# Fitting a minibinder to a Geobacter monooxygenase domain

How does a small protein grip a surface where oily and charged groups sit side by side? Burying nonpolar atoms is favorable, but stripping water from a charge is costly. That is the problem posed by our target, an antibiotic biosynthesis monooxygenase domain protein from Geobacter, whose largely helical site mixes valine, proline, phenylalanine and methionine with acidic residues.

Here is the target: MFVVIVNFPPIKAGKETEFQQWFASSNQVFSGFEGFVRRRLLKSVEGETYAAIVEFETRAAFQAMHNSPVHDMYGEQVMPLFDGRPVPAFYEVIAG

And here is our starting binder, 81 residues long: MSRRRASRAGRANREARRRILVNAAEEWARKYAPFMPRRARRSFLRLVEAIEATDDPEELRRLFDELTRQLRRYRRRARAQ

Here is the predicted structure of the unmutated complex.
Amino acid sequence: MFVVIVNFPPIKAGKETEFQQWFASSNQVFSGFEGFVRRRLLKSVEGETYAAIVEFETRAAFQAMHNSPVHDMYGEQVMPLFDGRPVPAFYEVIAG
Amino acid sequence: MSRRRASRAGRANREARRRILVNAAEEWARKYAPFMPRRARRSFLRLVEAIEATDDPEELRRLFDELTRQLRRYRRRARAQ
């Protein structure tokens, strides 16, 4: 299983609801892609920031979604909601 | 567990994924097609119909990617106005 943890920059004041709606809408469509397992939005319990944990069956399946036009379209929608860039980190599940 | 049960689970998963993409295309048609210029709307709706008609996952994905490109181009032009 291929896992991505994406850390988002702080969301702009007043944009939190829009950001969460973006996540839900994009998540619904991404779940139709081959190899998609699950994508969850995380809110820091100690701060005001968000992360996503993204699970795909394979790295190739993730790359196919990540390089897709629909990923680009949803990326264009979300980038105005924060200053800076989301930061991905990539993992393979080795136990559990 | 029999091979027939595993094969049914595989077909069920493929059909569920297909249904998600078909539903997305139909929702985009309802939301955006009425506001597209006539030529763009006809092209967009032809893709939705093709997406609804196919049972080939590779063809579905190719058509869905093209549908998304058309929607993205339309939305960019609408914002530029």

Every structure and binding effect we discuss is computed, and none is measured.

The binder presents helices 1 and 3. Helix 1 lies over target S31 through E34 and reaches V70 and M73, while helix 3 runs from target V29, F33 and A64 out to E76. Each mutant is made from, and compared with, the best design so far, which we call the parent sequence.

## 1. S43R/E58R/Y74E

We begin with binder S43, on helix 2, and E58 and Y74, on helix 3, none in steady contact with the target. Our model suggests that S43R/E58R/Y74E has little effect on recognition. The new side chains also stay clear, which probably explains the tolerance. We keep the parent sequence.

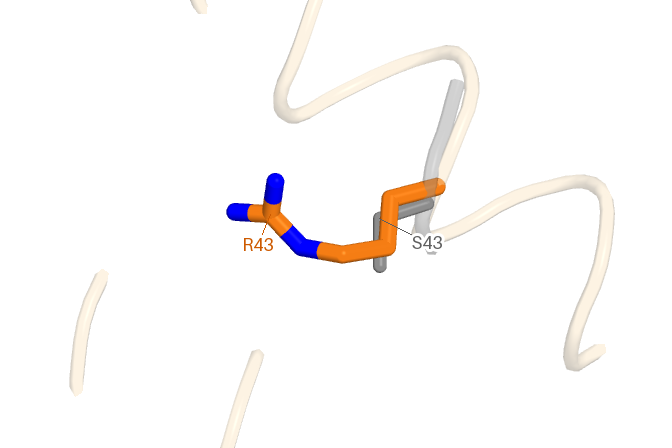
Binder edit S43R, with no target residue near enough to draw; close-ups show old side chains in gray, new ones in orange and target residues in blue. Here and below, any dashes link polar atoms that lie close in one sampled model; the text goes by what most predictions agree on, which may be fewer bonds.

## 2. L21K/R69E/R72G

Binder L21 rests on target G32 and F33, and binder R69 on target P69. Binder R72 lies against target D72 and M73, forming salt bridges with D72 and E76. For this mutant, the interface is predicted to bind far worse. No reliable placement emerges; a charge at 21 or a helix-loosening glycine at 72 could contribute.

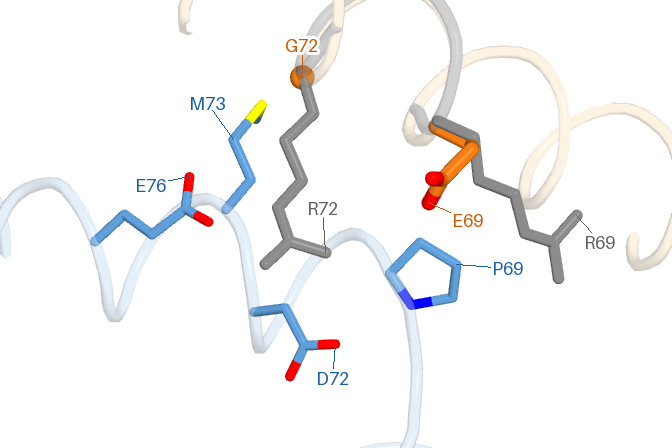
R72G/R69E overlaid on the parent pose, with target P69, D72, M73 and E76.

## 3. A53R/R72A/Y74E

Alanine trims binder R72, the partner of target D72, M73 and E76, while binder A53 and Y74 have no lasting contacts. This mutant is predicted to be a far weaker binder than the parent sequence, and its pose is uncertain. Since mutant 1 tolerates Y74E, suspicion falls on the other edits.

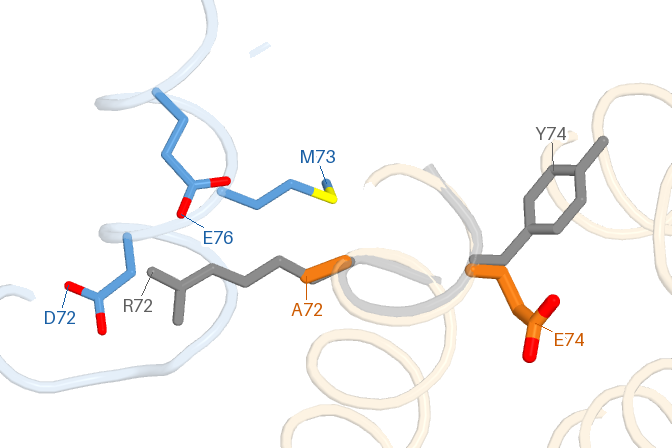
R72A/Y74E overlaid on the parent pose, with target D72, M73 and E76.

## 4. L21D/F64W/R75E

Binder L21 covers target G32 and F33, binder F64 meets target V29 and V70, and binder R75 grazes target M73 and Q77. Under L21D/F64W/R75E, predicted binding is far worse. We have no dependable structure, but burying aspartate or accommodating a larger ring may be costly.

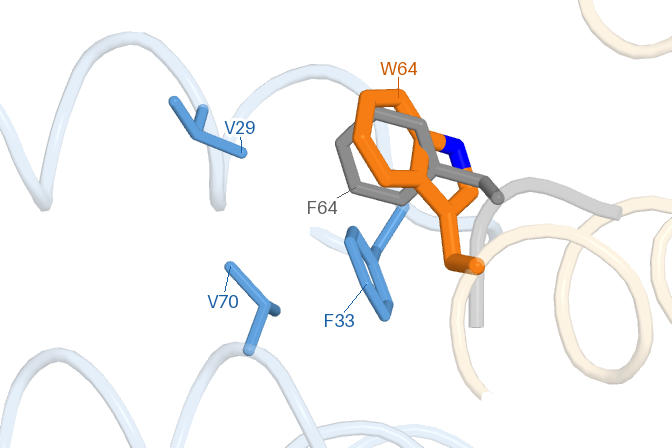
F64W overlaid on the parent pose, with target V29, F33 and V70.

## 5. L21D/R72N/R75E

The same acidic edits, facing target G32 and F33 and near target Q77, now accompany asparagine in place of binder R72, beside target M73. When we examine binding, the computed result is a large loss relative to the parent sequence. The pose is unresolved, so this acidic pair fares poorly without F64W too.

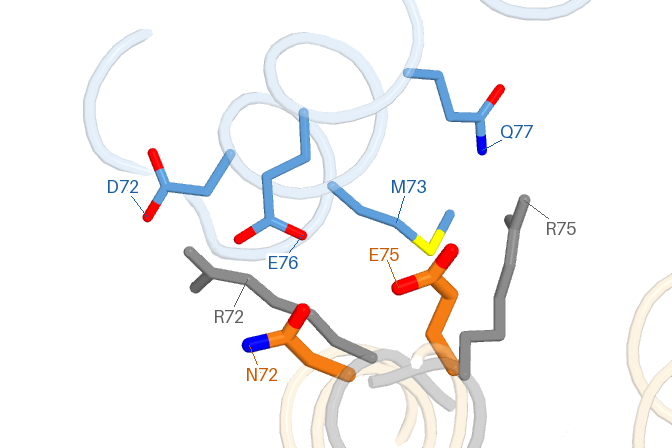
R72N/R75E overlaid on the parent pose, with target D72, M73, E76 and Q77.

## 6. F64R/D65A/L71A

Along helix 3, binder F64 touches target V29 and V70, while binder D65 and L71 touch target P69 and M73, respectively. In terms of predicted binding, this is a large step backward. No convincing complex appears. Plausibly, arginine suits the valines poorly and the alanines cover too little surface.

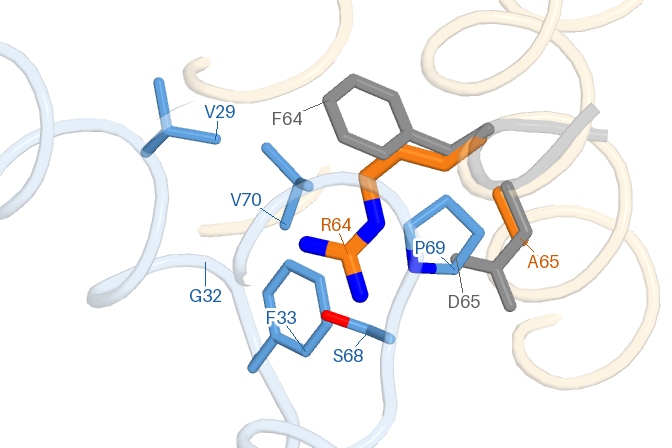
F64R/D65A overlaid on the parent pose, with target V29, F33, P69 and V70.

## 7. R69E/R72M/R75F

Here three binder arginines go: R69 on target P69, R72 between target D72, M73 and E76, and R75 skimming target M73 and Q77. Our model suggests that these edits severely hinder recognition. Shedding so much positive charge near an acidic patch may matter, though there is no trustworthy pose to check.

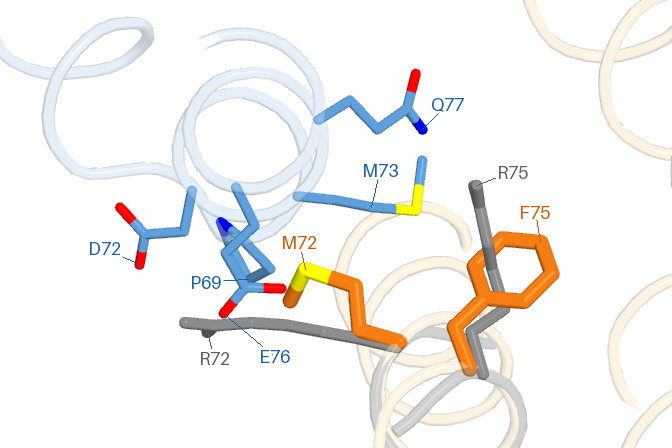
R72M/R75F overlaid on the parent pose, with target D72, M73, E76 and Q77.

## 8. R61Y/T68Y/R72Y

Binder R61 leans on target F33 and hydrogen-bonds to the backbone of target A64. Binder T68 nestles among target P69, V70 and M73, a turn from salt-bridging binder R72. With tyrosine at all three positions, the interface is expected to bind far worse. The geometry is undetermined; crowding at 68 is one possibility.

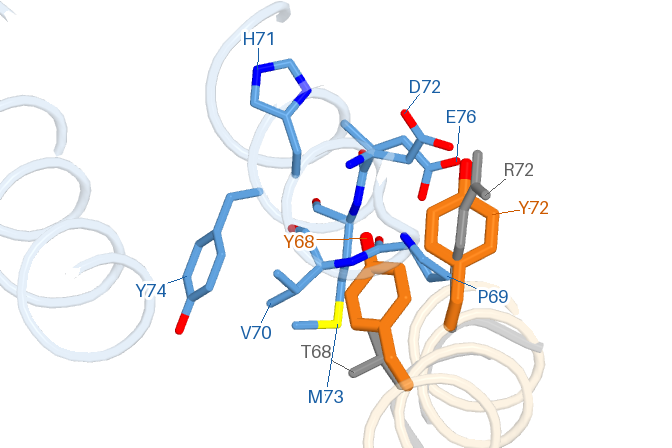
T68Y/R72Y overlaid on the parent pose, with target P69, V70, M73 and E76.

## 9. R17K/D65N/T68S

Binder R17 contacts target G32 and E34, binder D65 contacts target P69, and binder T68 contacts target P69, V70 and M73. This mutant is modelled as a much weaker binder than the parent sequence, with no credible placement. Each replacement resembles the original, so details such as threonine's methyl group may count.

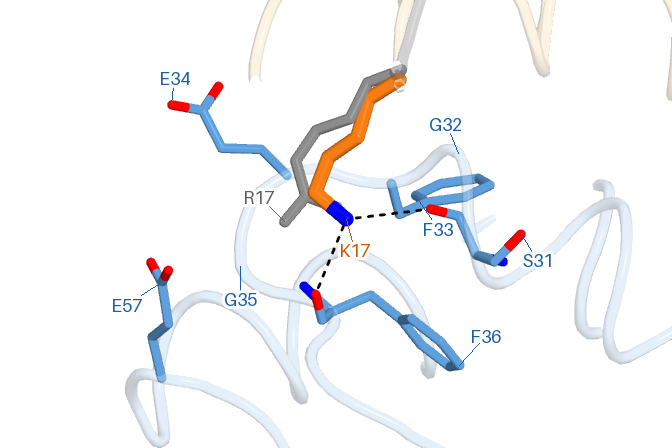
R17K, with target S31 through F36 and E57.

## 10. R17H/R61M/F64I

We change binder R17, on target G32 and E34; binder R61, on target F33 and A64; and binder F64, on target V29 and V70. Under these edits, computed binding is much worse. The arrangement is unclear, but methionine cannot supply arginine's side-chain hydrogen bond, and the other replacements have less reach.

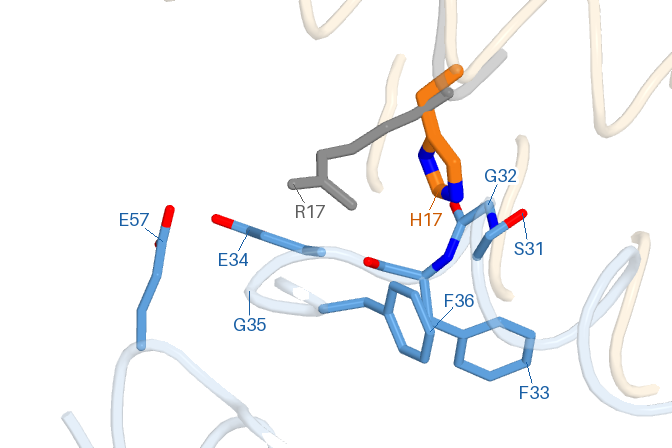
R17H overlaid on the parent pose, with target S31 through F36 and E57.

## 11. L21N/R61Y/R75L

Binder L21 and R61 both meet target F33, while binder R75 brushes target M73 and Q77. Looking at binding, we get a large predicted loss against the parent sequence. Without a reliable complex we cannot assign blame, although disturbing both partners of target F33 is a reasonable guess.

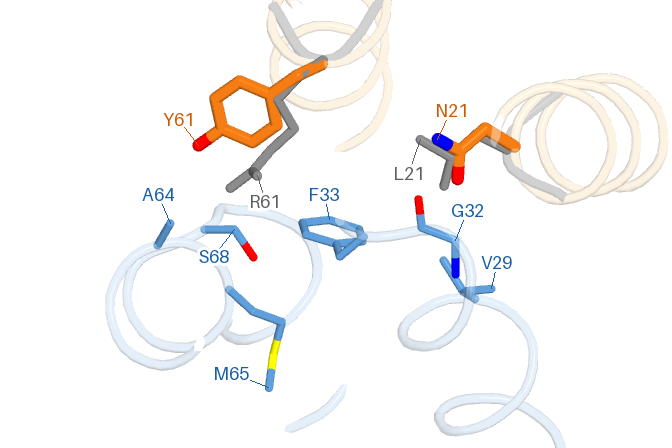
R61Y/L21N overlaid on the parent pose, with target V29, G32, F33 and A64.

## 12. L21F/R72K/R76A

Binder L21 sits on target G32 and F33. Binder R72 pairs with target D72 and E76, and binder R76 also pairs with E76. In terms of predicted binding, this is neither a clear gain nor a loss, so the parent sequence stays.

Binder F21 keeps leucine's contacts and, along with binder I20, reaches target V29. Binder K72 holds target M73 and E76 but releases D72, and binder A76 has no steady partner. Extra nonpolar contact may offset the lost salt bridges, or those bridges may contribute little.

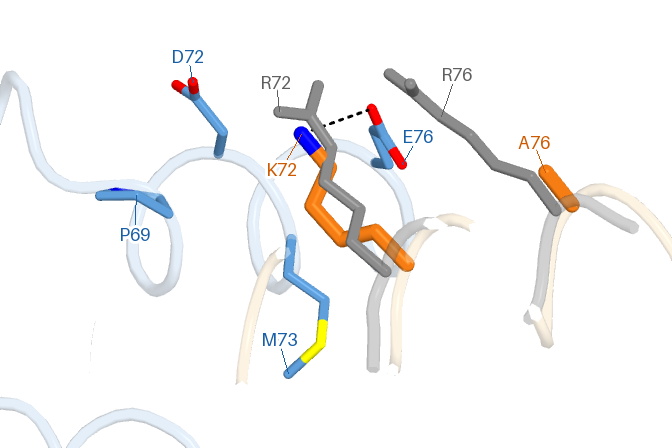
R72K/R76A, with target P69, D72, M73 and E76.

## 13. A24L/R61Q/R72L

Binder A24 just reaches target V29, binder R61 engages target F33 and A64, and binder R72 engages target D72, M73 and E76. Our model suggests that these edits greatly hinder recognition.

The binder shifts. Its L72 lies against target D72, M73 and E76, its L24 only skims target V29 and Y74, and its Q61 lets go. Binder I20 leaves target S31 and G32, while binder R17 trades target E34 for a hydrogen bond to the backbone of V29. Added bulk at 24 or the lost anchor at 61 could drive this movement.

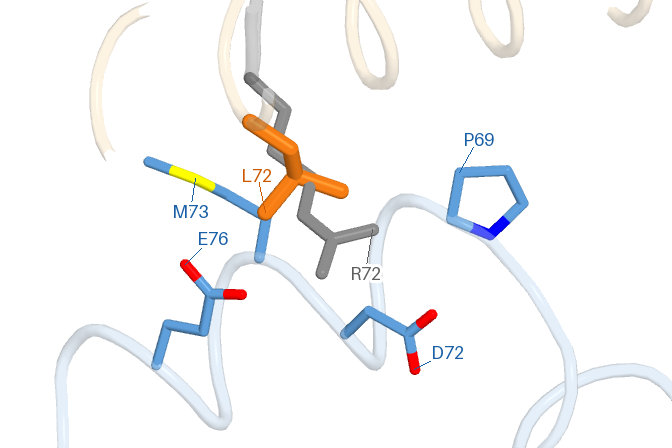
R72L, with target P69, D72, M73 and E76.

## 14. L21I/D65A/R76Y

Binder L21 faces target G32 and F33, binder D65 faces target P69, and binder R76 pairs with target E76. For this mutant, the modelled interface binds far worse. With no dependable pose, contacts cannot tell us why.

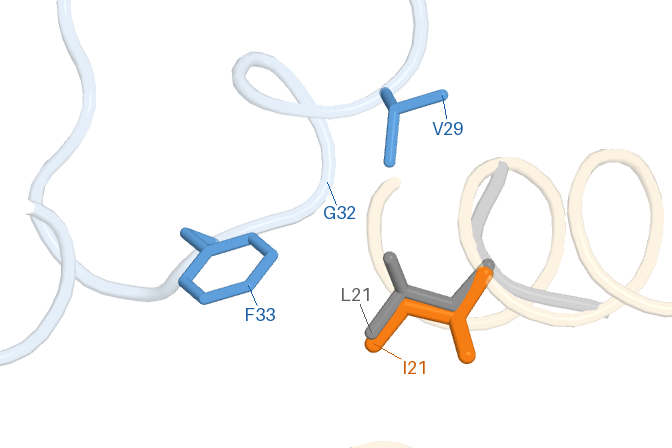
L21I overlaid on the parent pose, with target V29, G32 and F33.

## 15. K31Q/E52Q/R72L

Binder K31 and E52, on helices 1 and 2, make no steady target contact. Binder R72 touches target M73 and bridges to D72 and E76. This mutant is predicted to be a stronger binder than the parent sequence, and we carry all three edits forward.

Binder L72 keeps target M73 without the salt bridges, and binder W28 loses target V70. Leucine favors helices and may cover methionine without the cost of dehydrating a charge. But the glutamines could contribute, and mutant 13 also carries R72L, so context matters.

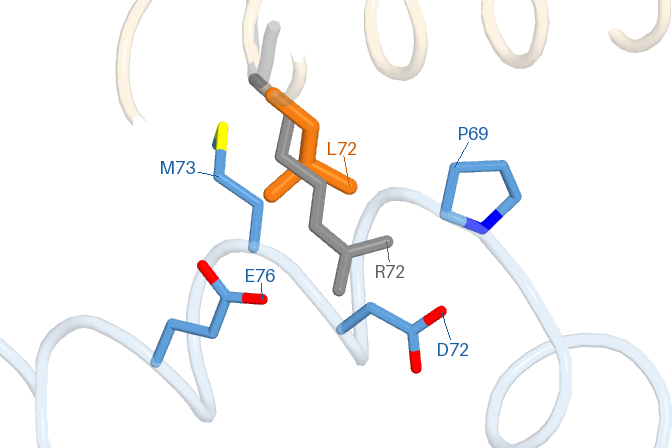
R72L, with target P69, D72, M73 and E76.

## 16. W28F/T68V/L72R

In the new parent sequence, binder W28, T68 and L72 all meet target M73, with T68 also touching target P69 and V70. Under W28F/T68V/L72R, predicted binding is worse.

Binder F28 contacts target V70 and M73, binder V68 keeps threonine's partners, and binder A24 gains target V29. Binder R72 recovers its salt bridges, yet binder R76 loses target E76 and binder F64 loses target F33. The restored bridges apparently fail to compensate for the other changes.

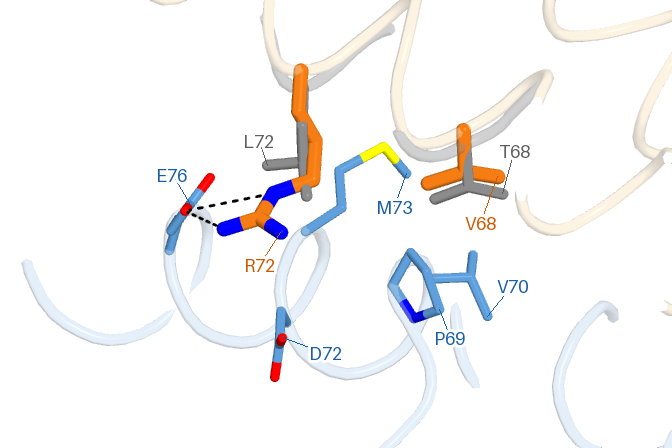
T68V/L72R, with target P69, V70, D72, M73 and E76.

## 17. R69Y/L72I/R76N

Binder R69, L72 and R76 engage target P69, M73 and E76, respectively. We examine binding again, and the prediction is a loss relative to the parent sequence.

Binder Y69 retains target P69, and binder I72 touches both P69 and M73. Binder R17 even adds a hydrogen bond to the backbone of target F33 and a salt bridge to target E57. However, binder N76 disengages and binder F64 leaves target F33, which may outweigh those additions.

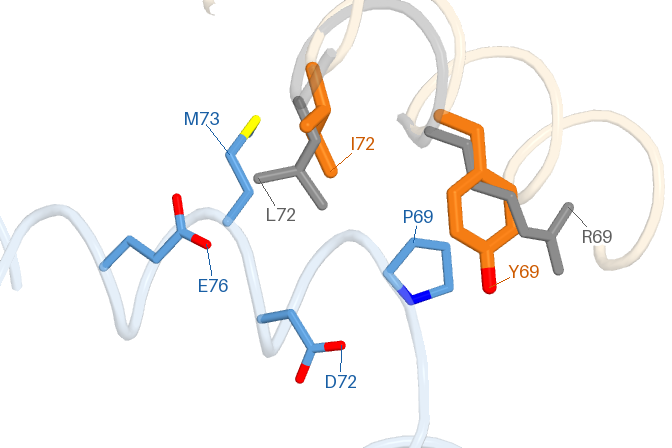
L72I/R69Y, with target P69, D72, M73 and E76.

## 18. L72F/R76G/R79V

Binder L72 rests on target M73, and in this parent sequence binder R76 and R79 both pair with target E76. In terms of computed binding, these edits are a long step backward.

Binder F72 spreads across target D72, M73 and E76, binder G76 and V79 make no lasting contact, and binder F64 loses target F33. Covering an acid while removing its positive partners is probably unfavorable, and glycine may fray the helix.

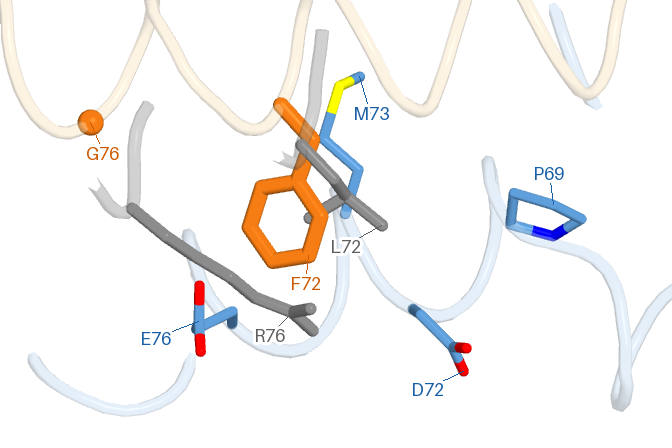
L72F/R76G, with target P69, D72, M73 and E76.

## 19. A6E/A16H/R75L

Binder A6, in a loop, and A16, on helix 1, have no steady target partners. Binder R75 only grazes target M73 and Q77. Our model suggests that A6E/A16H/R75L enhances recognition, and this becomes the parent sequence.

Binder L75 now settles against target M73, and binder W28 regains target V70. A fuller nonpolar surround for the methionine is a likely explanation. Still, R75L is never tested alone, and it does not rescue mutant 11.

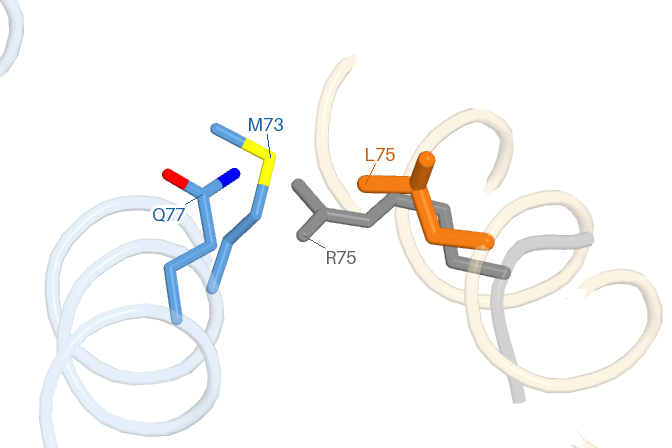
R75L, with target M73 and Q77.

## What this target asks of a binder

The best design combines K31Q/E52Q/R72L with A6E/A16H/R75L. It is predicted to bind far better than the start, with a confidently modelled interface.

Here is its sequence: MSRRRESRAGRANREHRRRILVNAAEEWARQYAPFMPRRARRSFLRLVEAIQATDDPEELRRLFDELTRQLLRYLRRARAQ

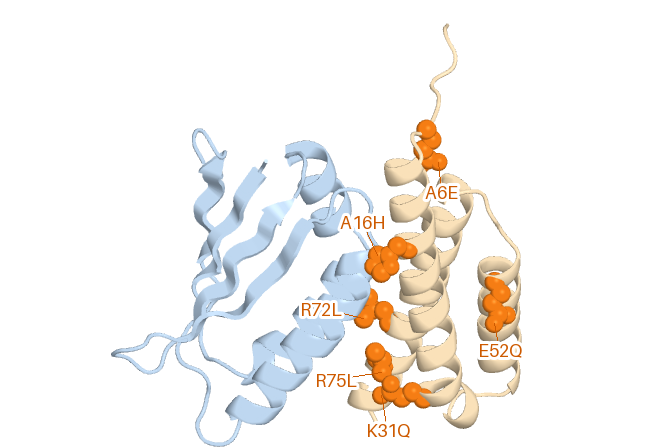
The whole final complex, with the target pale blue, the binder pale orange and side chains that differ from the start as orange spheres.

Because the edits come in groups, our lessons about single positions are inferences. The predictions favor nonpolar side chains around target M73: binder W28, L71, L72 and L75. Next to them, compact binder T68 fits against target P69, V70 and M73, with binder D65 and R69 flanking the proline.

Around target V29 through E34, they favor binder R17, I20, a small A24, aromatic F64, and leucine or perhaps phenylalanine at 21. They also retain binder R61, for its hydrogen bond to the backbone of target A64, and a positive partner for target E76, here binder R76.

The predictions discourage combinations that put polar residues at binder position 21, replace binder R17, R61, F64, D65 or T68, or leave target E76 without a countercharge. Even similar replacements deserve caution. The favored binder covers the methionine with well-fitted nonpolar groups and keeps its salt bridge at the edge.